# Designing a minibinder against a ferritin-like diiron domain-containing protein

Target sequence: MNARKMKAPRTLEEFMVKAYEMEIEASERYADFADAMETHNNREVADLFRKMAGIEGKHATQIMAEMGWKVPPPPGKAKWEDFEGPETVAMDEVHYLMQPYHALTLALASEERAERFFARIAEAATVDSVRKAALELQEEEREHVELIKGWLAKVPKPDRNWADDPDPPRYTD

Starting binder: QERTEAEEALRIKRFFYERGFEILIELYNYLKENGAPREVLREIRRDILEFVRKGEERFEEEEEEIEAAQ

All structures and binding effects here are computational predictions, not experimental measurements.

## Mutant 1

Q: Is aspartate in place of the binder's Glu22 beneficial, detrimental or neutral?

A: Neutral, by prediction. From the binder's first helix, either acid forms a salt bridge with target Lys58 and a hydrogen bond to His59, so the shorter reach seems sufficient. The starting design remains the current lead.

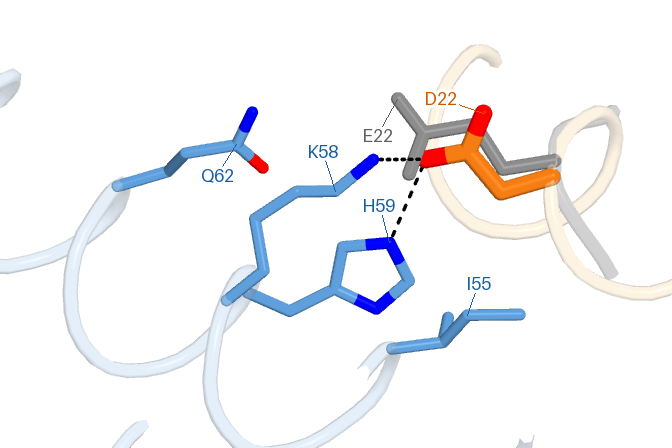
Aspartate (orange) in place of Glu22 (gray), with target Lys58 and His59 (blue). Each close-up shows one of several predicted models, with close polar atoms joined by dashes; only those that persist from model to model count as bonds in the text.

## Mutant 2

Q: If we put alanine in place of the binder's Leu27, do we lose affinity?

A: Yes, predicted affinity falls. This first-helix leucine rests against target Ala107 and Ile148. The mutant cannot be placed reliably, but alanine is probably too small to cover that hydrophobic patch.

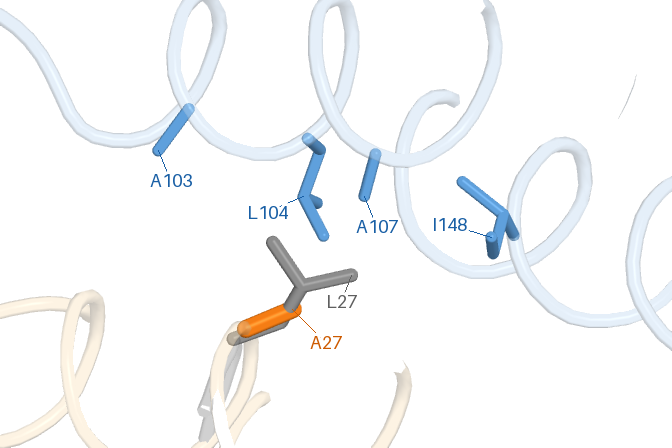
Alanine in place of Leu27, with target Ala107 and Ile148.

## Mutant 3

Q: Would the binder bind any differently with histidine in place of Tyr17 and glutamate in place of Val40?

A: No, essentially no differently in the model. On the first helix, histidine keeps tyrosine's contact with target Glu140 and adds a hydrogen bond. On the second, glutamate lies against target Lys154, which valine only grazes. Other contacts come and go, and neither substitution is kept.

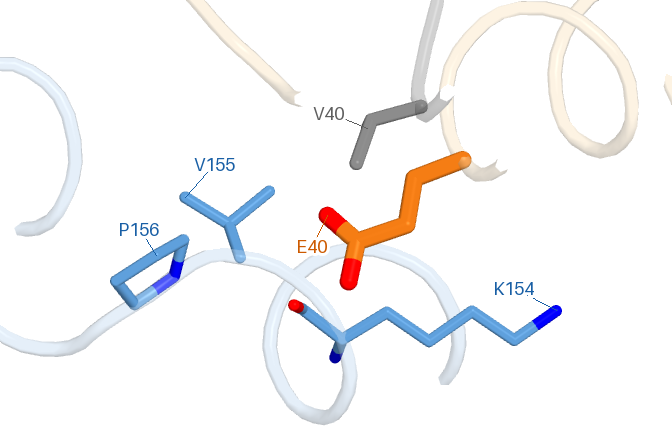
Glutamate in place of Val40, with target Lys154, Val155 and Pro156.

## Mutant 4

Q: Which label fits lysine in place of the binder's Tyr17: beneficial, detrimental or neutral?

A: Neutral, as computed. Lysine still touches target Glu140 and adds salt bridges to it and Glu143. Such charge pairs may only repay the cost of shedding water. Tyrosine stays.

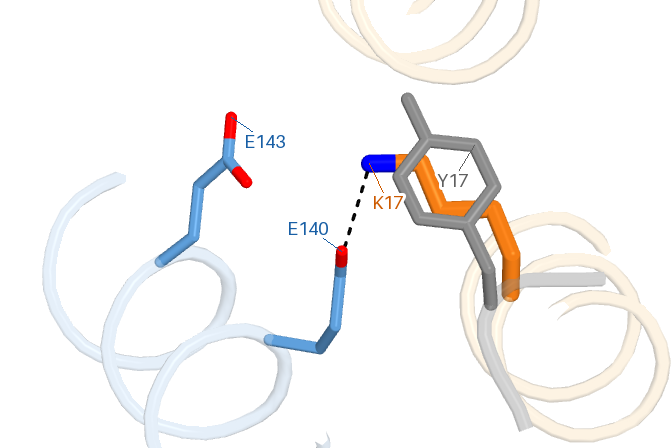
Lysine in place of Tyr17, with target Glu140 and Glu143.

## Mutant 5

Q: With valine in place of both Ile12 and Phe16, does the binder lose affinity?

A: Yes, modelled affinity falls. From the first helix, Ile12 contacts target Leu12, Phe15 and Met16, while Phe16 contacts target Met16, Ala19, Phe118 and Leu137. Valines may underfill this nonpolar surface, but their placement is uncertain and neither can be blamed alone.

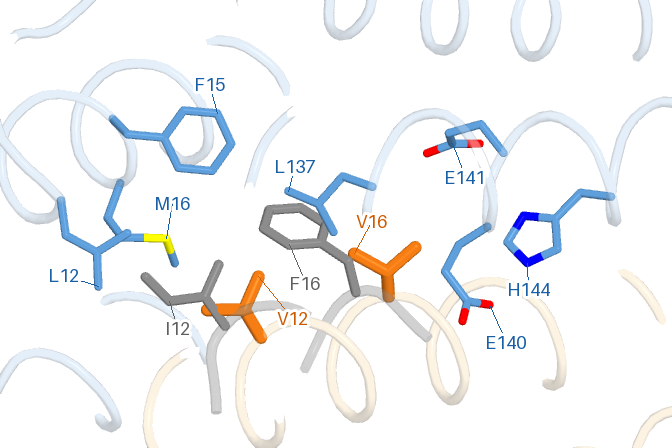
Valines in place of Ile12 and Phe16, with target Leu12, Phe15, Met16 and Leu137.

## Mutant 6

Q: Would arginine in place of the binder's Glu43 change binding?

A: Yes, it is predicted to weaken. This second-helix glutamate forms a salt bridge with target Lys154. Arginine would put two positive charges together, a likely explanation, although the mutant's geometry is unresolved.

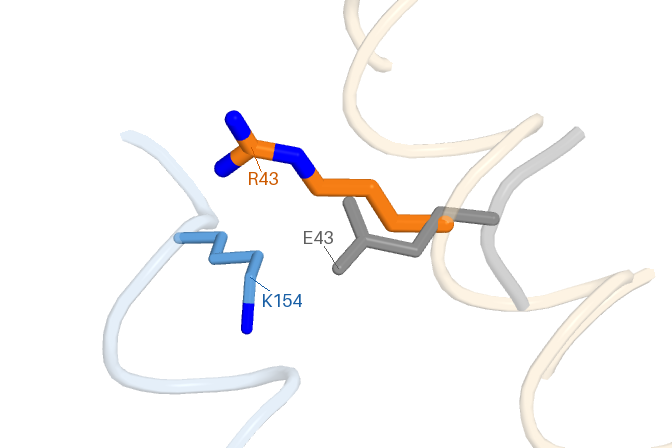
Arginine in place of Glu43, with target Lys154.

## Mutant 7

Q: Is methionine in place of the binder's Glu8 beneficial, detrimental or neutral?

A: The prediction is neutral. Early in the first helix, glutamate only brushes target Leu12, whereas methionine settles against Leu12 and Met67. Binder Ile12 and Tyr17 lose contact with target Phe15 and Glu140, respectively, perhaps offsetting the gain. Glutamate stays.

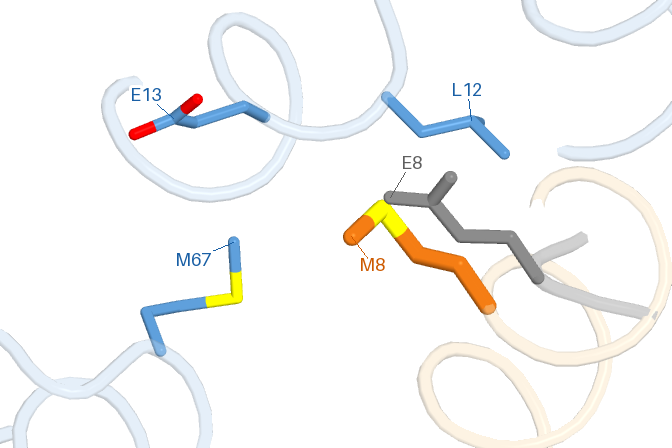
Methionine in place of Glu8, with target Leu12 and Met67.

## Mutant 8

Q: If the binder has valine in place of Phe16 and tyrosine in place of Ile23, do we lose affinity?

A: Yes, predicted affinity falls sharply, and no dependable bound structure emerges. Valine may forfeit the ring's hydrophobic contacts, including target Phe118 and Leu137. Further along the helix, tyrosine may fit poorly where isoleucine skims target Ile55 and Glu111. Their effects cannot be separated.

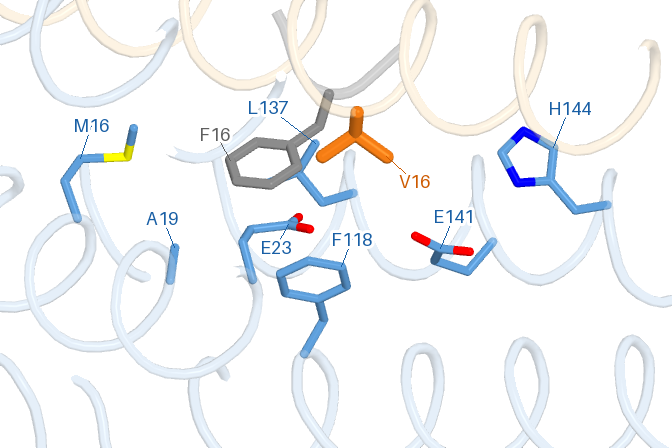
Valine in place of Phe16, with target Met16, Ala19, Phe118 and Leu137.

## Mutant 9

Q: Would methionine in place of the binder's Arg11 make it bind differently from the current lead?

A: No, essentially no difference is expected. Methionine keeps this first-helix contact with target Glu66 but loses the salt bridge. Binder Arg3 now pairs with Glu66, which may compensate. Arg11 stays.

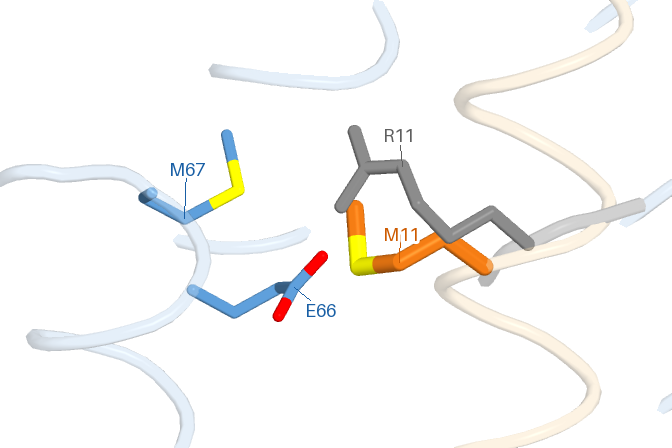
Methionine in place of Arg11, with target Glu66 and Met67.

## Mutant 10

Q: Is arginine in place of the binder's Glu22 beneficial, detrimental or neutral?

A: Detrimental, by prediction. Glutamate pairs with target Lys58 and His59, while arginine's contacts cannot be established. Since aspartate is tolerated here, negative charge near Lys58 seems to be what matters.

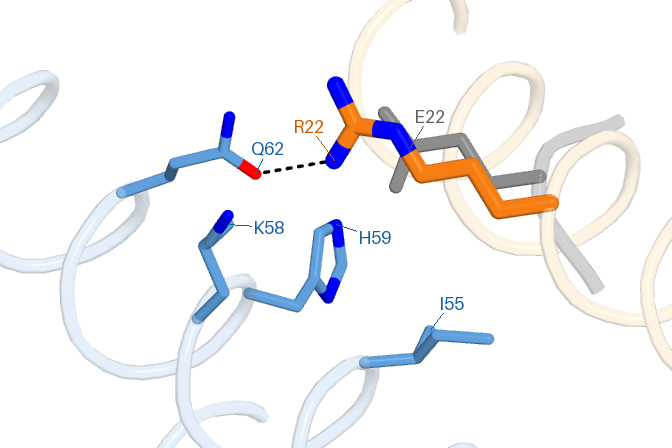
Arginine in place of Glu22, with target Lys58 and His59.

## Mutant 11

Q: If we put glutamate in place of the binder's Arg11, do we lose affinity?

A: Yes, computed affinity falls, and the bound arrangement is uncertain. Methionine gives up the salt bridge to target Glu66 without penalty, so repulsion between the two glutamates is the likelier cause.

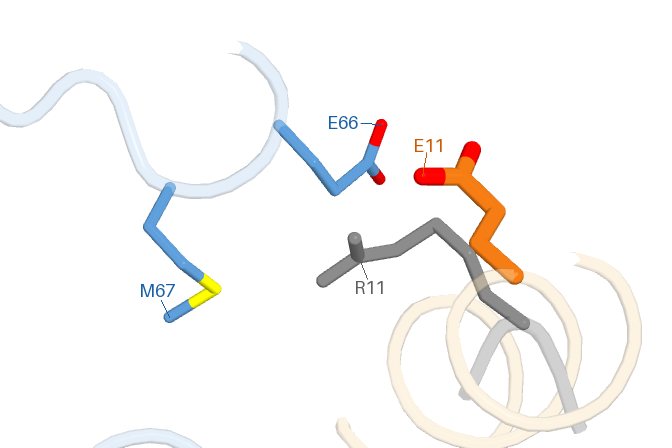
Glutamate in place of Arg11, with target Glu66 and Met67.

## Mutant 12

Q: Would phenylalanine in place of the binder's Leu27 change binding?

A: Yes, predicted binding is far stronger. The ring keeps leucine's contacts with target Ala107 and Ile148 and also reaches Leu104 and Trp151. Binder Leu24 gains contact with target His144 and Leu147. Fuller hydrophobic packing apparently outweighs losses that include binder Glu26's salt bridge to target Lys51. This becomes the current lead.

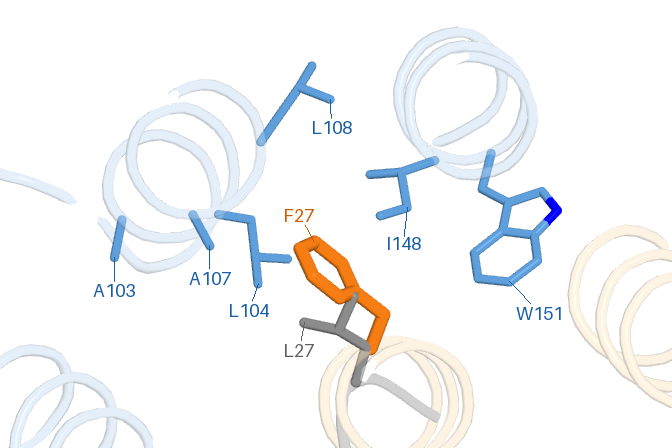
Phenylalanine in place of Leu27, with target Leu104, Ala107, Ile148 and Trp151.

## Mutant 13

Q: Together, are arginine in place of the binder's Gly20 and phenylalanine in place of its Ile44 beneficial, detrimental or neutral?

A: Beneficial, as modelled. On the first helix, glycine scarcely meets target His144; arginine lies along Glu140, Glu141 and His144, forming a salt bridge with Glu140. On the second, phenylalanine keeps isoleucine's contact with target Trp151 and adds Lys154 and Val155. Charge pairing, broader packing or both could be responsible. Both substitutions join the current lead.

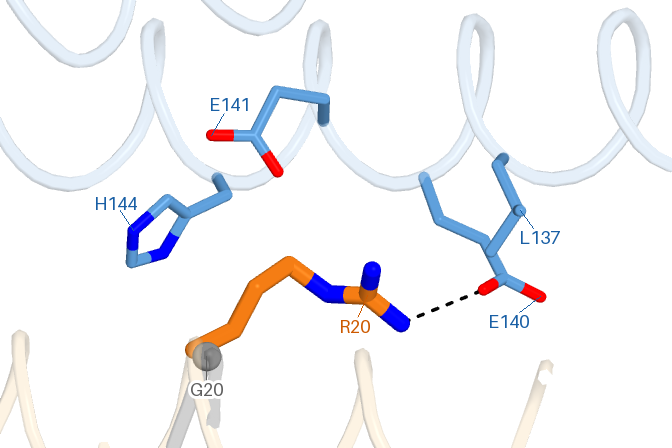
Arginine in place of Gly20, with target Glu140, Glu141 and His144.

## Mutant 14

Q: With tryptophan in place of the binder's Val40, do we lose affinity?

A: Yes, predicted affinity falls steeply. Valine hardly touches the target, whereas tryptophan presses on its Lys154, Val155 and Pro156. However, binder Pro37 and Phe44 lose their respective contacts with Pro156 and Val155, suggesting that the bulky ring displaces its neighbors.

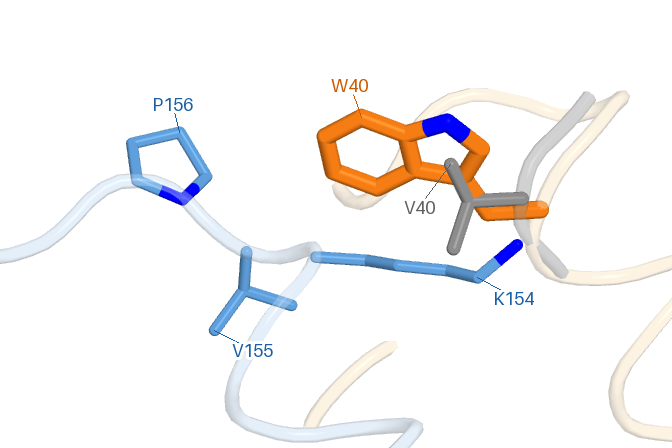
Tryptophan in place of Val40, with target Lys154, Val155 and Pro156.

## Mutant 15

Q: Would threonine in place of the binder's Ile12 make it bind any differently?

A: Yes, far more weakly, by prediction. In the current lead, isoleucine sits against target Leu12 and Met16. The mutant yields no trustworthy structure, but a smaller, polar side chain probably suits this oily patch poorly.

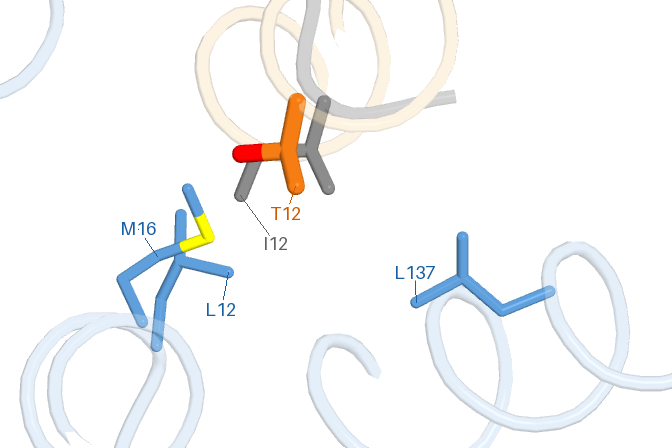
Threonine in place of Ile12, with target Leu12 and Met16.

## Mutant 16

Q: Is tyrosine in place of the binder's Arg20 beneficial, detrimental or neutral?

A: Strongly detrimental, as computed. Tyrosine still contacts target Glu140, Glu141 and His144, and makes hydrogen bonds, including to Glu141 and the Leu137 backbone. The salt bridge to Glu140 disappears, though, suggesting that this acidic patch favors positive charge over a neutral ring.

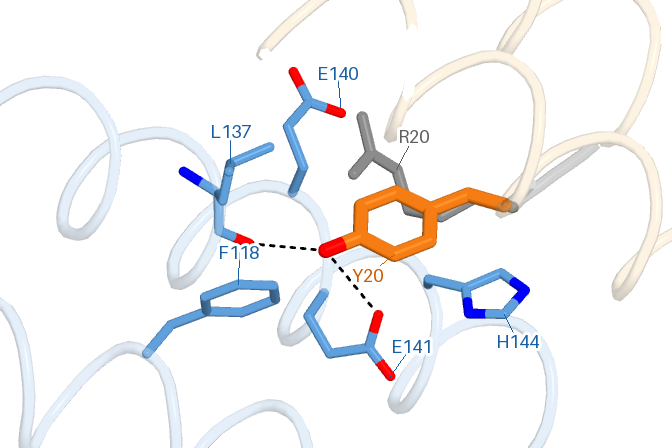
Tyrosine in place of Arg20, with target Leu137, Glu140, Glu141 and His144.

## Mutant 17

Q: If we put alanine in place of the binder's Phe27, do we lose affinity?

A: Yes, modelled affinity drops greatly. Alanine loses target Ile148 and Trp151 and only grazes Ala103, Leu104 and Ala107. Binder Arg19 also loses salt bridges to target Glu23, Glu56 and Glu111. The trend from alanine through leucine to phenylalanine suggests that filling this site matters.

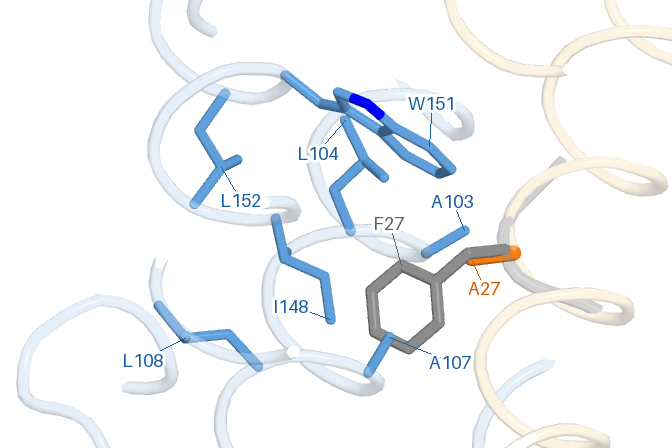
Alanine in place of Phe27, with target Leu104, Ala107, Ile148 and Trp151.

## Mutant 18

Q: Would glutamine in place of the binder's Asn34 change binding?

A: Yes, it is predicted to strengthen. Late in the first helix, asparagine barely reaches target Glu44 and Pro100. Glutamine, probably helped by its extra methylene, hydrogen-bonds to Glu44 and rests on Pro100. The substitution is kept.

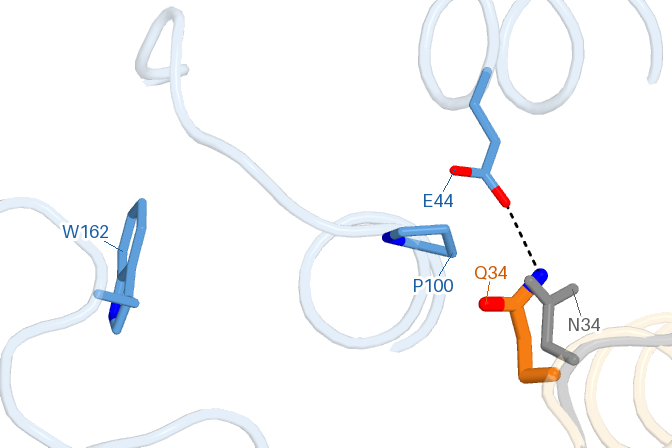
Glutamine in place of Asn34, with target Glu44 and Pro100.

## What this target wants from a binder

The best design, mutant 18, carries Arg20, Phe27, Gln34 and Phe44 and is predicted to bind far better than the start.

Final binder: QERTEAEEALRIKRFFYERRFEILIEFYNYLKEQGAPREVLREFRRDILEFVRKGEERFEEEEEEIEAAQ

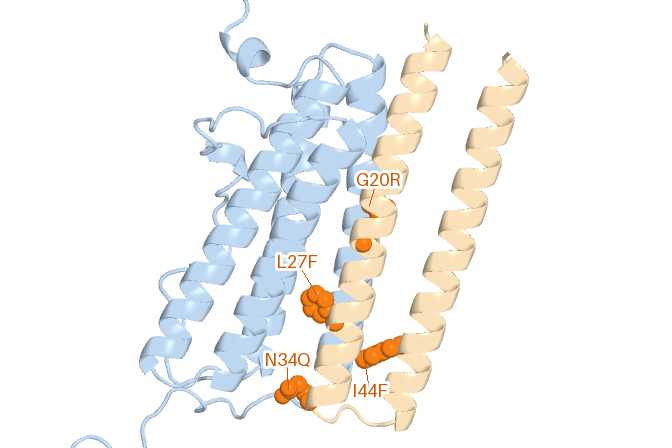
The final complex, with the target pale blue, the binder pale orange and the substituted side chains as orange spheres.

The predictions favor hydrophobic anchors along the binder's first helix. The clearest is phenylalanine at 27, against target Leu104, Ala107, Ile148 and Trp151. Around target Met16, they favor keeping binder Ile12 and probably Phe16, which is never changed alone. On the second helix, Phe44 covers target Trp151 and Val155, though its own contribution is untested.

They also favor complementary polar groups: arginine at 20 for target Glu140 and Glu141, acids at 22 and 43 for target Lys58 and Lys154, and glutamine at 34 for target Glu44. Binder Arg19, never varied, pairs with a cluster of target glutamates.

The predictions argue against shrinking the anchors, making position 12 polar, reversing the charge at 11, 22 or 43, and placing tyrosine at 20 or tryptophan at 40. Extra contacts alone, as at 8 and 17, need not improve predicted binding.